Q: What surface of the target does this binder cover? The target is the Coenzyme Q-binding protein COQ10 START domain-containing protein from Herpotrichiellaceae, possibly one domain of it, and the binder is a 65-residue minibinder.

Target sequence: MPALSSIVIDAPPQDVWNVLIDFPGWPEWNTWFLSIRAHSTPLELGTLVTFTNAMSETAKPGTYTARITTWHPEKTEFAWKGGPLPEWLGWTLRGSHWFKLVAQDGGKKTLFDHGEDVEGLLSVLVPSSMVKDLVKQLDKFNGELKRRVEQGPTATPA

Starting binder: KSPLEVFLESSENFAYNFYLAAANDDDDDDSEDDVERRERRALIQYKLLIIIIRLSYRIEAAAAR

Modelled complex:
């Protein structure tokens, strides 16, 4: 069962997209991904992404590498796949994480569709509480993205 | 720490978090026997996942040499 979260952001999709694809800027506004780095630029299908995140403020962060498996900048959509196992074992257990922006209100607003699904033979073992925890992280991320896009960079710039 | 050591440690932490989620899964069952069964199942799953993780990263380490 996938973890899903959506939010309406009061900005055009391109403004939201520019924040989302700026991986070096993510630690400035989100609290889920402590760091994120693409192995090469520009972003494209097959790009490796290494990120560090934590399930909660008390959980130990982990560092993982995923591969971009969907890259449609013209549709403001991308996704990656990866997880705790090496890629050659991903068929047993991996996460599929997607970001999609849908224009609303004549392009003045954005519906942000954010989700993650666990794939592989071992995915049948994923407890429902883990899915609930993922939804909480997605909700938090979505709210933080909304604030960043609508309010801009921090009030105390360097 | 090497990059493989960081990934191994992260994957082991994932497995532990997986165990915690499974052991504490929201279940309306109040019986002490059912709580014990859930925790035992979660522990077995954790031990299996740890074995898979450790073996896979030993293979990765060997391939890197």
């Amino acid at each position: 069962m996938p973890a899903l979260s959506s939010i309406v952001i009061d900005a055009p999709p391109q403004d939201v997209w520019n924040v989302l694809i700026d991986f070096p800027g993510w630690p400035e506004w989100n609290t889920w991904f402590l760091s994120i780095r693409a192995h090469s630029t520009p972003l494209e299908l097959g790009t490796l992404v290494t990120f560090t995140n934590a399930m909660s403020e008390t959980a130990k962060p982990g560092t993982y590498t995923a591969r971009i498996t969907t890259w449609h900048p013209e549709k403001t959509e991308f996704a990656w796949k990866g997880g705790p196992l090496p890629e050659w074992l991903g068929w047993t257990l991996r996460g599929s994480h997607w970001f999609k922006l849908v224009a609303q209100d004549g392009g003045k607003k954005t519906l942000f569709d954010h989700g993650e699904d666990v794939e592989g033979l071992l995915s049948v073992l994923v407890p429902s509480s883990m899915v609930k925890d993922l939804v909480k992280q997605l909700d938090k991320f979505n709210g933080e993205l909304k604030r960043r896009v609508e309010q801009g960079p921090t009030a105390t710039p360097a | 720490k090497s990059p493989l050591e960081v990934f191994l440690e992260s994957s082991e932490n994932f497995a532990y978090n997986f165990y915690l989620a499974a052991a504490n899964d929201d279940d309306d069952d109040d019986s002490e026997d059912d709580v014990e069964r859930r925790e035992r199942r979660a522990l077995i799953q954790y031990k299996l996942l740890i074995i898979i993780i450790r073996l896979s990263y030993r293979i990765e380490a060997a391939a890197a040499r």

A: It covers a largely nonpolar patch formed by the target's strand around T63, its loop from P84 to W88, and its stretch from L125 to M130. Two binder helices and a loop lie against it. All structures and binding effects here are computed, not measured.

Q: Does E60R do anything to predicted binding at all?

A: Yes, it weakens it greatly. The binder's E60, on the second helix, rests against the target's P86 and hydrogen-bonds to W88. Arginine cannot accept a hydrogen bond from the tryptophan ring as glutamate can, which may be why no reliable bound arrangement emerges.

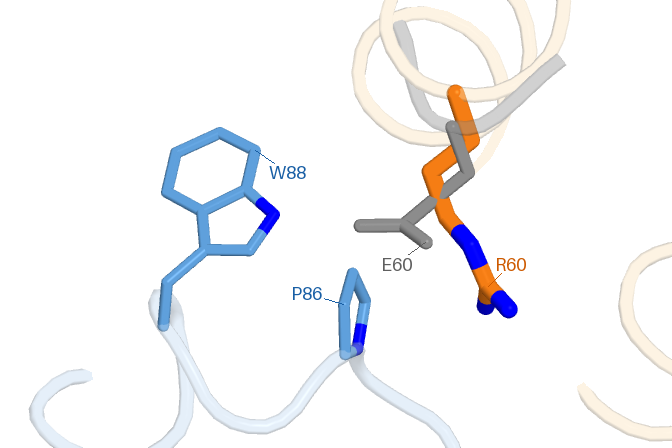
E60R beside the target's P86 and W88, with the old side chain gray, the new one orange and target residues blue. The close-ups each come from a single predicted structure, whose polar contacts are dashed; only those that persist from model to model count as bonds in the text.

Q: Would you class F7R/S11N/I59V as affinity-enhancing, affinity-reducing or neutral?

A: Strongly affinity-reducing, by prediction. In the starting design, F7 touches the target's T63, S11 hydrogen-bonds to the backbone of its P84, and I59 leans on its W88. The variant has no convincing placement. Asparagine might crowd the proline, or valine fall short of the tryptophan, but the substitutions cannot be judged separately.

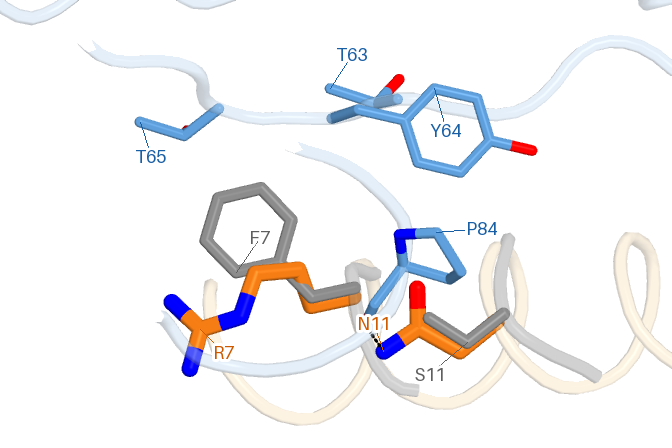
S11N and F7R near the target's T63, Y64, T65 and P84.

Q: Do you estimate that V6Q/F7M/D26E improves, impairs or maintains binding?

A: It likely maintains predicted binding. Binder positions 6 and 7 both lose their contact with the target's T63, and position 26 has no steady partner either way. The binder's S10 also loses a backbone hydrogen bond to the target's Y64, while its S56 gains contact with W88. The lost contacts seem dispensable or offset, and the starting design remains the running best.

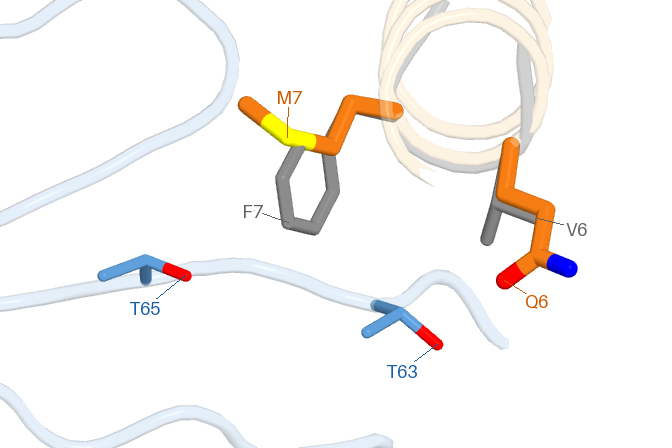
F7M and V6Q near the target's T63 and T65.

Q: Give me a call on F7H/S11D/I59V: keep, cut or indifferent?

A: Cut; predicted binding worsens sharply, with no dependable fit. Aspartate puts a negative charge where the binder's S11 meets the backbone of the target's P84, plausibly a poor match. However, F7 also changes, and I59V again shortens the side chain against the target's W88, so the cause stays open.

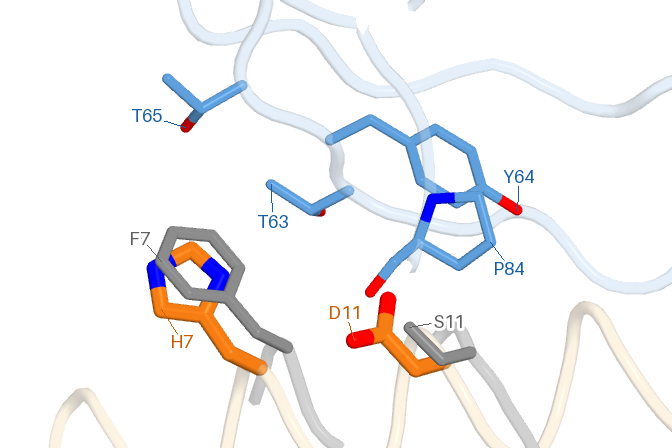
S11D and F7H near the target's T63, Y64, T65 and P84.

Q: Is F7N/F18D/L49E an improvement over the running best?

A: No, it is predicted to be a long step backward, and its position on the target is uncertain. The binder's F18 normally nestles among the target's L125, V126, P127 and M130, where a short, charged aspartate should be costly to bury. Still, F7N removes another aromatic ring, and L49E adds charge at a position without a steady target contact.

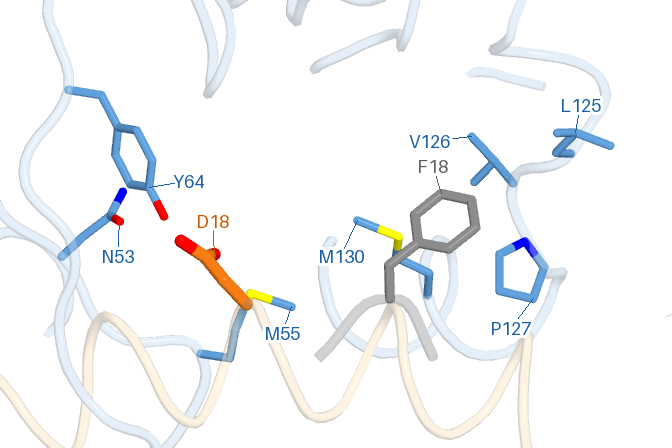
F18D, laid onto the earlier design's pose, with the target's L125, V126, P127 and M130.

Q: Does S10A/A21V/S56L do anything to binding?

A: Yes, it is predicted to weaken it severely, leaving no trustworthy complex. The binder's S10 lies along the target's G62, T63 and Y64, A21 makes a backbone hydrogen bond to its S129, and S56 touches its P86. Alanine removes a hydroxyl that can bond to the T63 backbone, while valine and leucine add bulk at close quarters. Any of these could contribute.

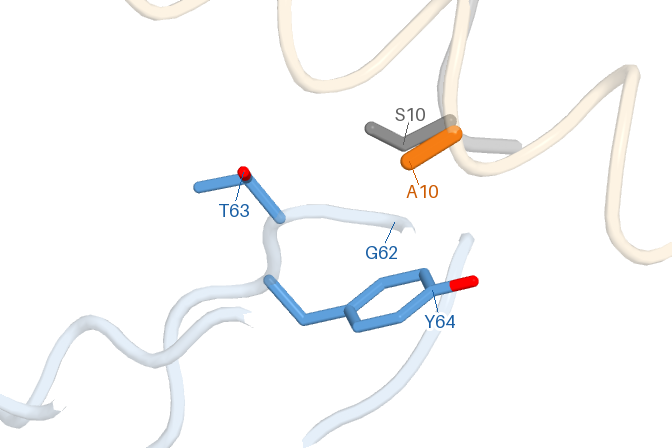
S10A, laid onto the earlier design's pose, with the target's G62, T63 and Y64.

Q: How would you classify D26G?

A: Affinity-enhancing in the predictions, so it becomes the running best. Neither aspartate nor glycine at this binder loop position touches the target steadily, but the neighboring D25 gains contact with the target's S128. Glycine's flexibility may let the loop settle closer, and it also removes a charge from a very acidic stretch.

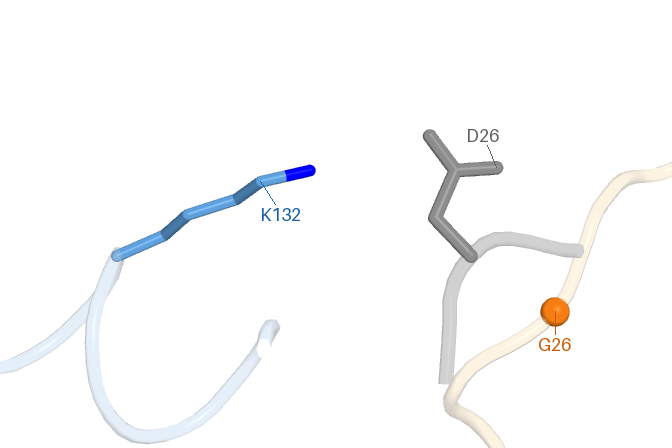
D26G with the target's K132.

Q: What is your estimate for F14P?

A: It likely impairs binding severely, as no credible complex is predicted. In the running best, the binder's F14 sits among the target's M55, P84, L93 and M130. Proline takes away that large ring and tends to kink a helix, so both the contact and its support probably suffer.

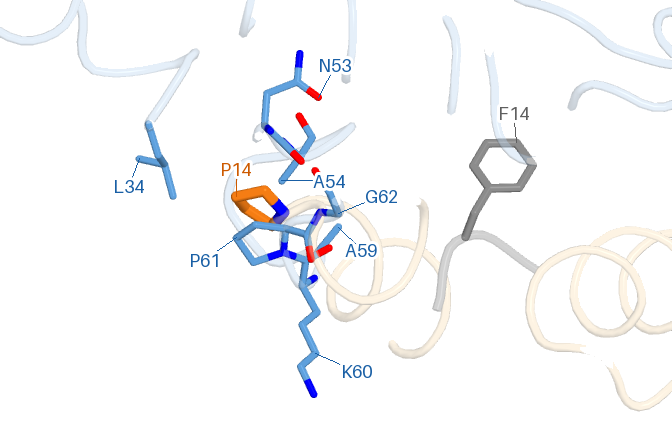
F14P, laid onto the earlier design's pose, with target residues including N53, A54, A59 and K60.

Q: Keep, cut or indifferent on F7N/F18E/L49F?

A: Cut; predicted binding worsens. The binder's F7, which in this running best lies against the target's P84, L85 and P86, becomes an asparagine that only grazes T63. E18 retains the target's P127 and M130 but loses L125 and V126, and the binder's A21 loses its hydrogen bond to S129. F49 meets the target's L93 more fully than leucine does, apparently without making up for the losses.

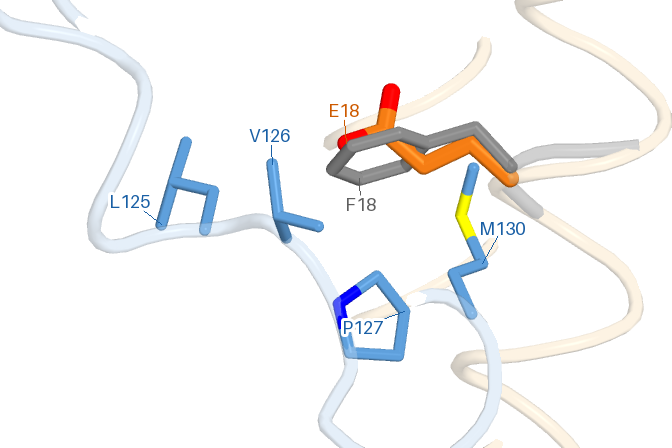
F18E with the target's L125, V126, P127 and M130.

Q: Is V6I/Q45I/A63R an improvement over the running best?

A: Yes, a predicted improvement, and all three join D26G. The binder's I6 keeps contact with the target's T63, I45 offers the target's L125 a nonpolar partner in place of glutamine, and R63 just brushes its W88. The binder's N13 gains a hydrogen bond to the backbone of the target's K60, while S10 loses its bond to Y64. No single substitution can take the credit.

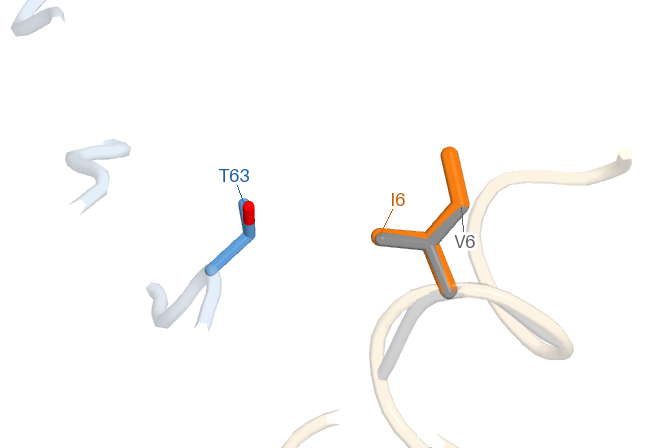
V6I beside the target's T63.

Q: Does F14L do anything to predicted binding?

A: Yes, it weakens it greatly. Leucine still reaches the target's M55 and P84 and picks up Y64, but loses L93 and M130. Backbone hydrogen bonds also disappear, from the binder's N13 to the target's K60 and from D25 to S128 and S129. Being nonpolar seems insufficient here; the ring's reach may seat the whole helix.

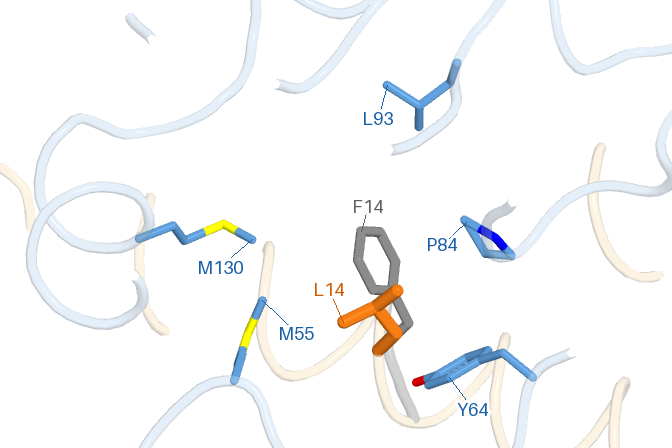
F14L among the target's M55, Y64, P84, L93 and M130.

Q: Is I52L affinity-enhancing, affinity-reducing or neutral?

A: Neutral, by prediction. The binder's I52 only skims the target's L85 and L89, and leucine meets both more fully. That extra contact brings no clear benefit, so the running best keeps isoleucine.

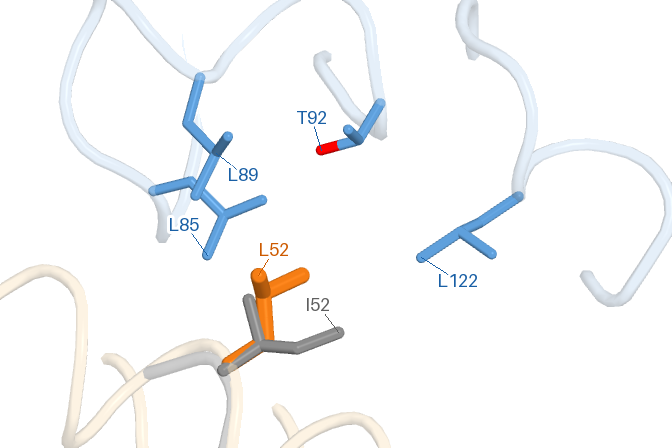
I52L near the target's L85, L89, T92 and L122.

Q: Does F18S/I53V/Y57D improve, impair or maintain binding?

A: It likely impairs it badly, and the predictions cannot place the binder with confidence. The binder gives up F18's ring against the target's L125 to M130 stretch, along with Y57, which touches the target's P86 and hydrogen-bonds to the P84 backbone. I53 only brushes the target's L85, so the lost rings are the likelier causes.

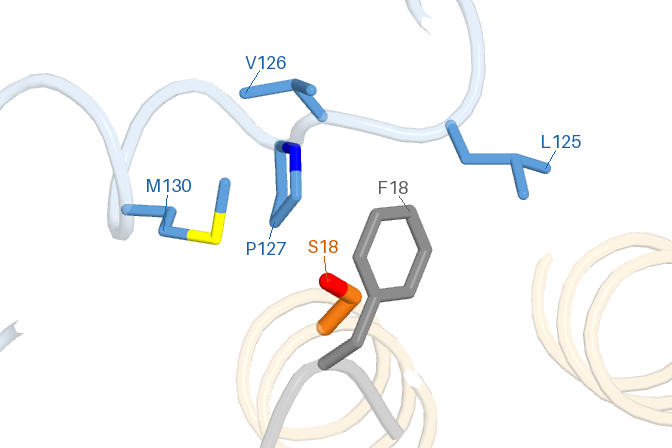
F18S with the target's L125, V126, P127 and M130.

Q: What is your call on F14N?

A: Cut; predicted binding falls steeply and no reliable fit remains. Asparagine is small and polar, poorly suited to the target's M55, P84, L93 and M130. Like proline and leucine, it probably cannot fill the space that phenylalanine occupies.

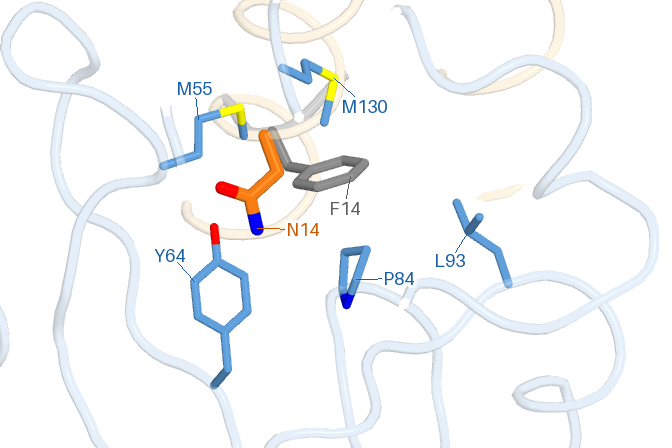
F14N, laid onto the earlier design's pose, with the target's M55, Y64, P84, L93 and M130.

Q: Does S11A/A23V/K47L improve on the running best?

A: Yes, it is a predicted improvement, and all three carry forward. The binder's A11 stays against the target's P84 without serine's hydrogen bond, so that bond appears unnecessary. Positions 23 and 47 have no steady target contact before or after. Alanine suits a helix and a nonpolar neighbor, but the contacts do not reveal the source of the gain.

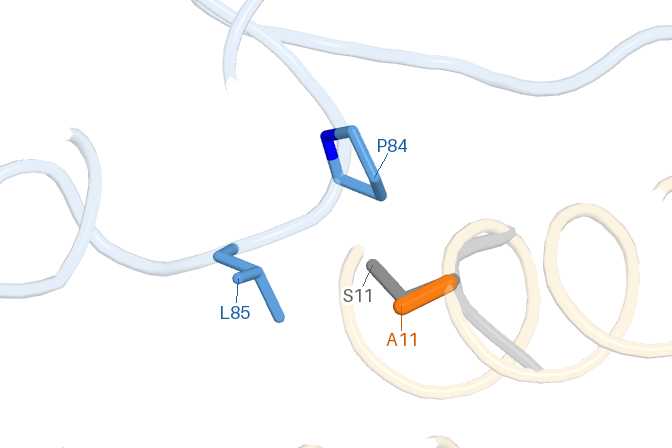
S11A beside the target's P84 and L85.

Q: Does S10Y do anything to binding?

A: Yes, it is predicted to weaken it greatly. Tyrosine still touches the target's G62 and T63, but loses Y64 and serine's hydrogen bond to the T63 backbone. The binder's I6 also comes away from T63, suggesting that the bulky ring pushes the helix off the strand.

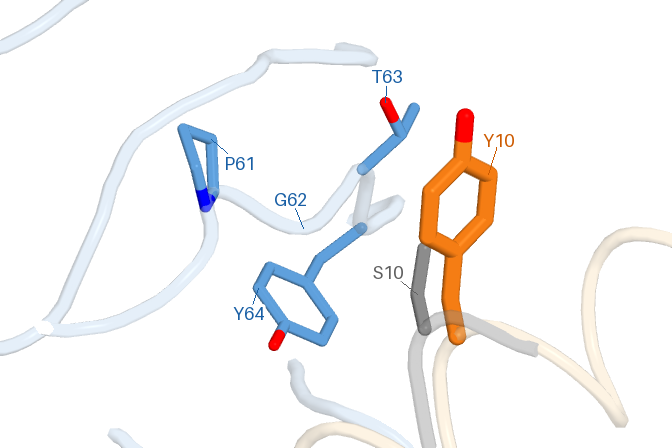
S10Y against the target's P61, G62, T63 and Y64.

Q: How would you classify F14L/F18P/Y57F?

A: Strongly affinity-reducing, with no convincing complex predicted. F14L is already damaging alone. F18P also replaces the ring beside the target's V126 and M130 with a helix breaker, and Y57F removes the hydroxyl that can bond to the target's P84 backbone. Their separate costs are unknown.

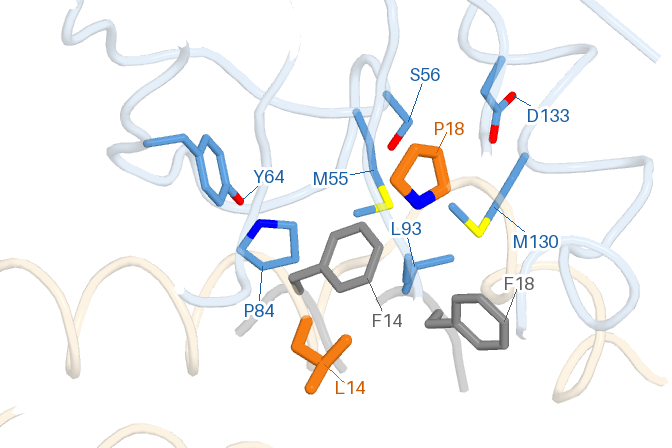
F18P and F14L, laid onto the earlier design's pose, with target residues including M55, P84, L93 and M130.

Q: Which design is best overall?

A: The one carrying V6I/S11A/A23V/D26G/Q45I/K47L/A63R. It is predicted to bind far better than the start, with a confidently modelled interface.

Final binder: KSPLEIFLESAENFAYNFYLAAVNDGDDDDSEDDVERRERRALIIYLLLIIIIRLSYRIEAARAR

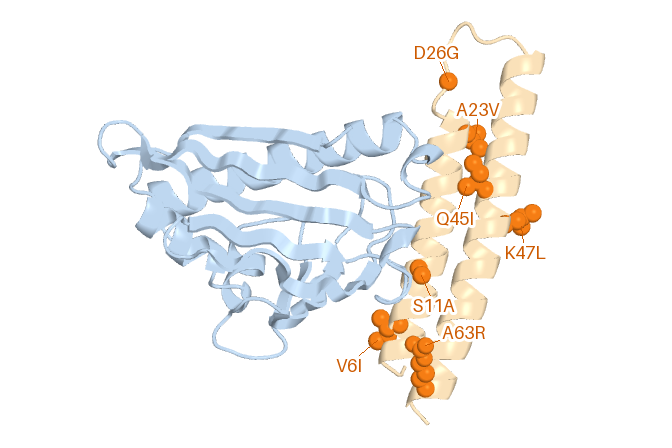
The whole final complex, with the target pale blue, the binder pale orange and side chains that differ from the start as orange spheres.

Q: What does this target want from a binder?

A: The predictions favor phenylalanine at binder position 14, spanning the target's M55, P84, L93 and M130, and a small serine at 10, bonded to the target's strand. They favor glutamate at 60 beside the target's W88, and glycine at 26, next to the D25 that bonds to the target's S128 and S129. Each of these choices is supported by a single substitution.

Evidence from combined substitutions points to keeping the binder's F18 against the target's L125 to M130 stretch, Y57 against its P84 and P86, and I59 against its W88. It also supports a small alanine at binder position 11 and nonpolar isoleucine at 45, while positions 6, 7 and 52 tolerate some change.

The predictions disfavor bulk at binder position 10, a smaller side chain at 14 and arginine at 60. Less certainly, they also disfavor polar residues or proline at 18, and asparagine or aspartate at 11.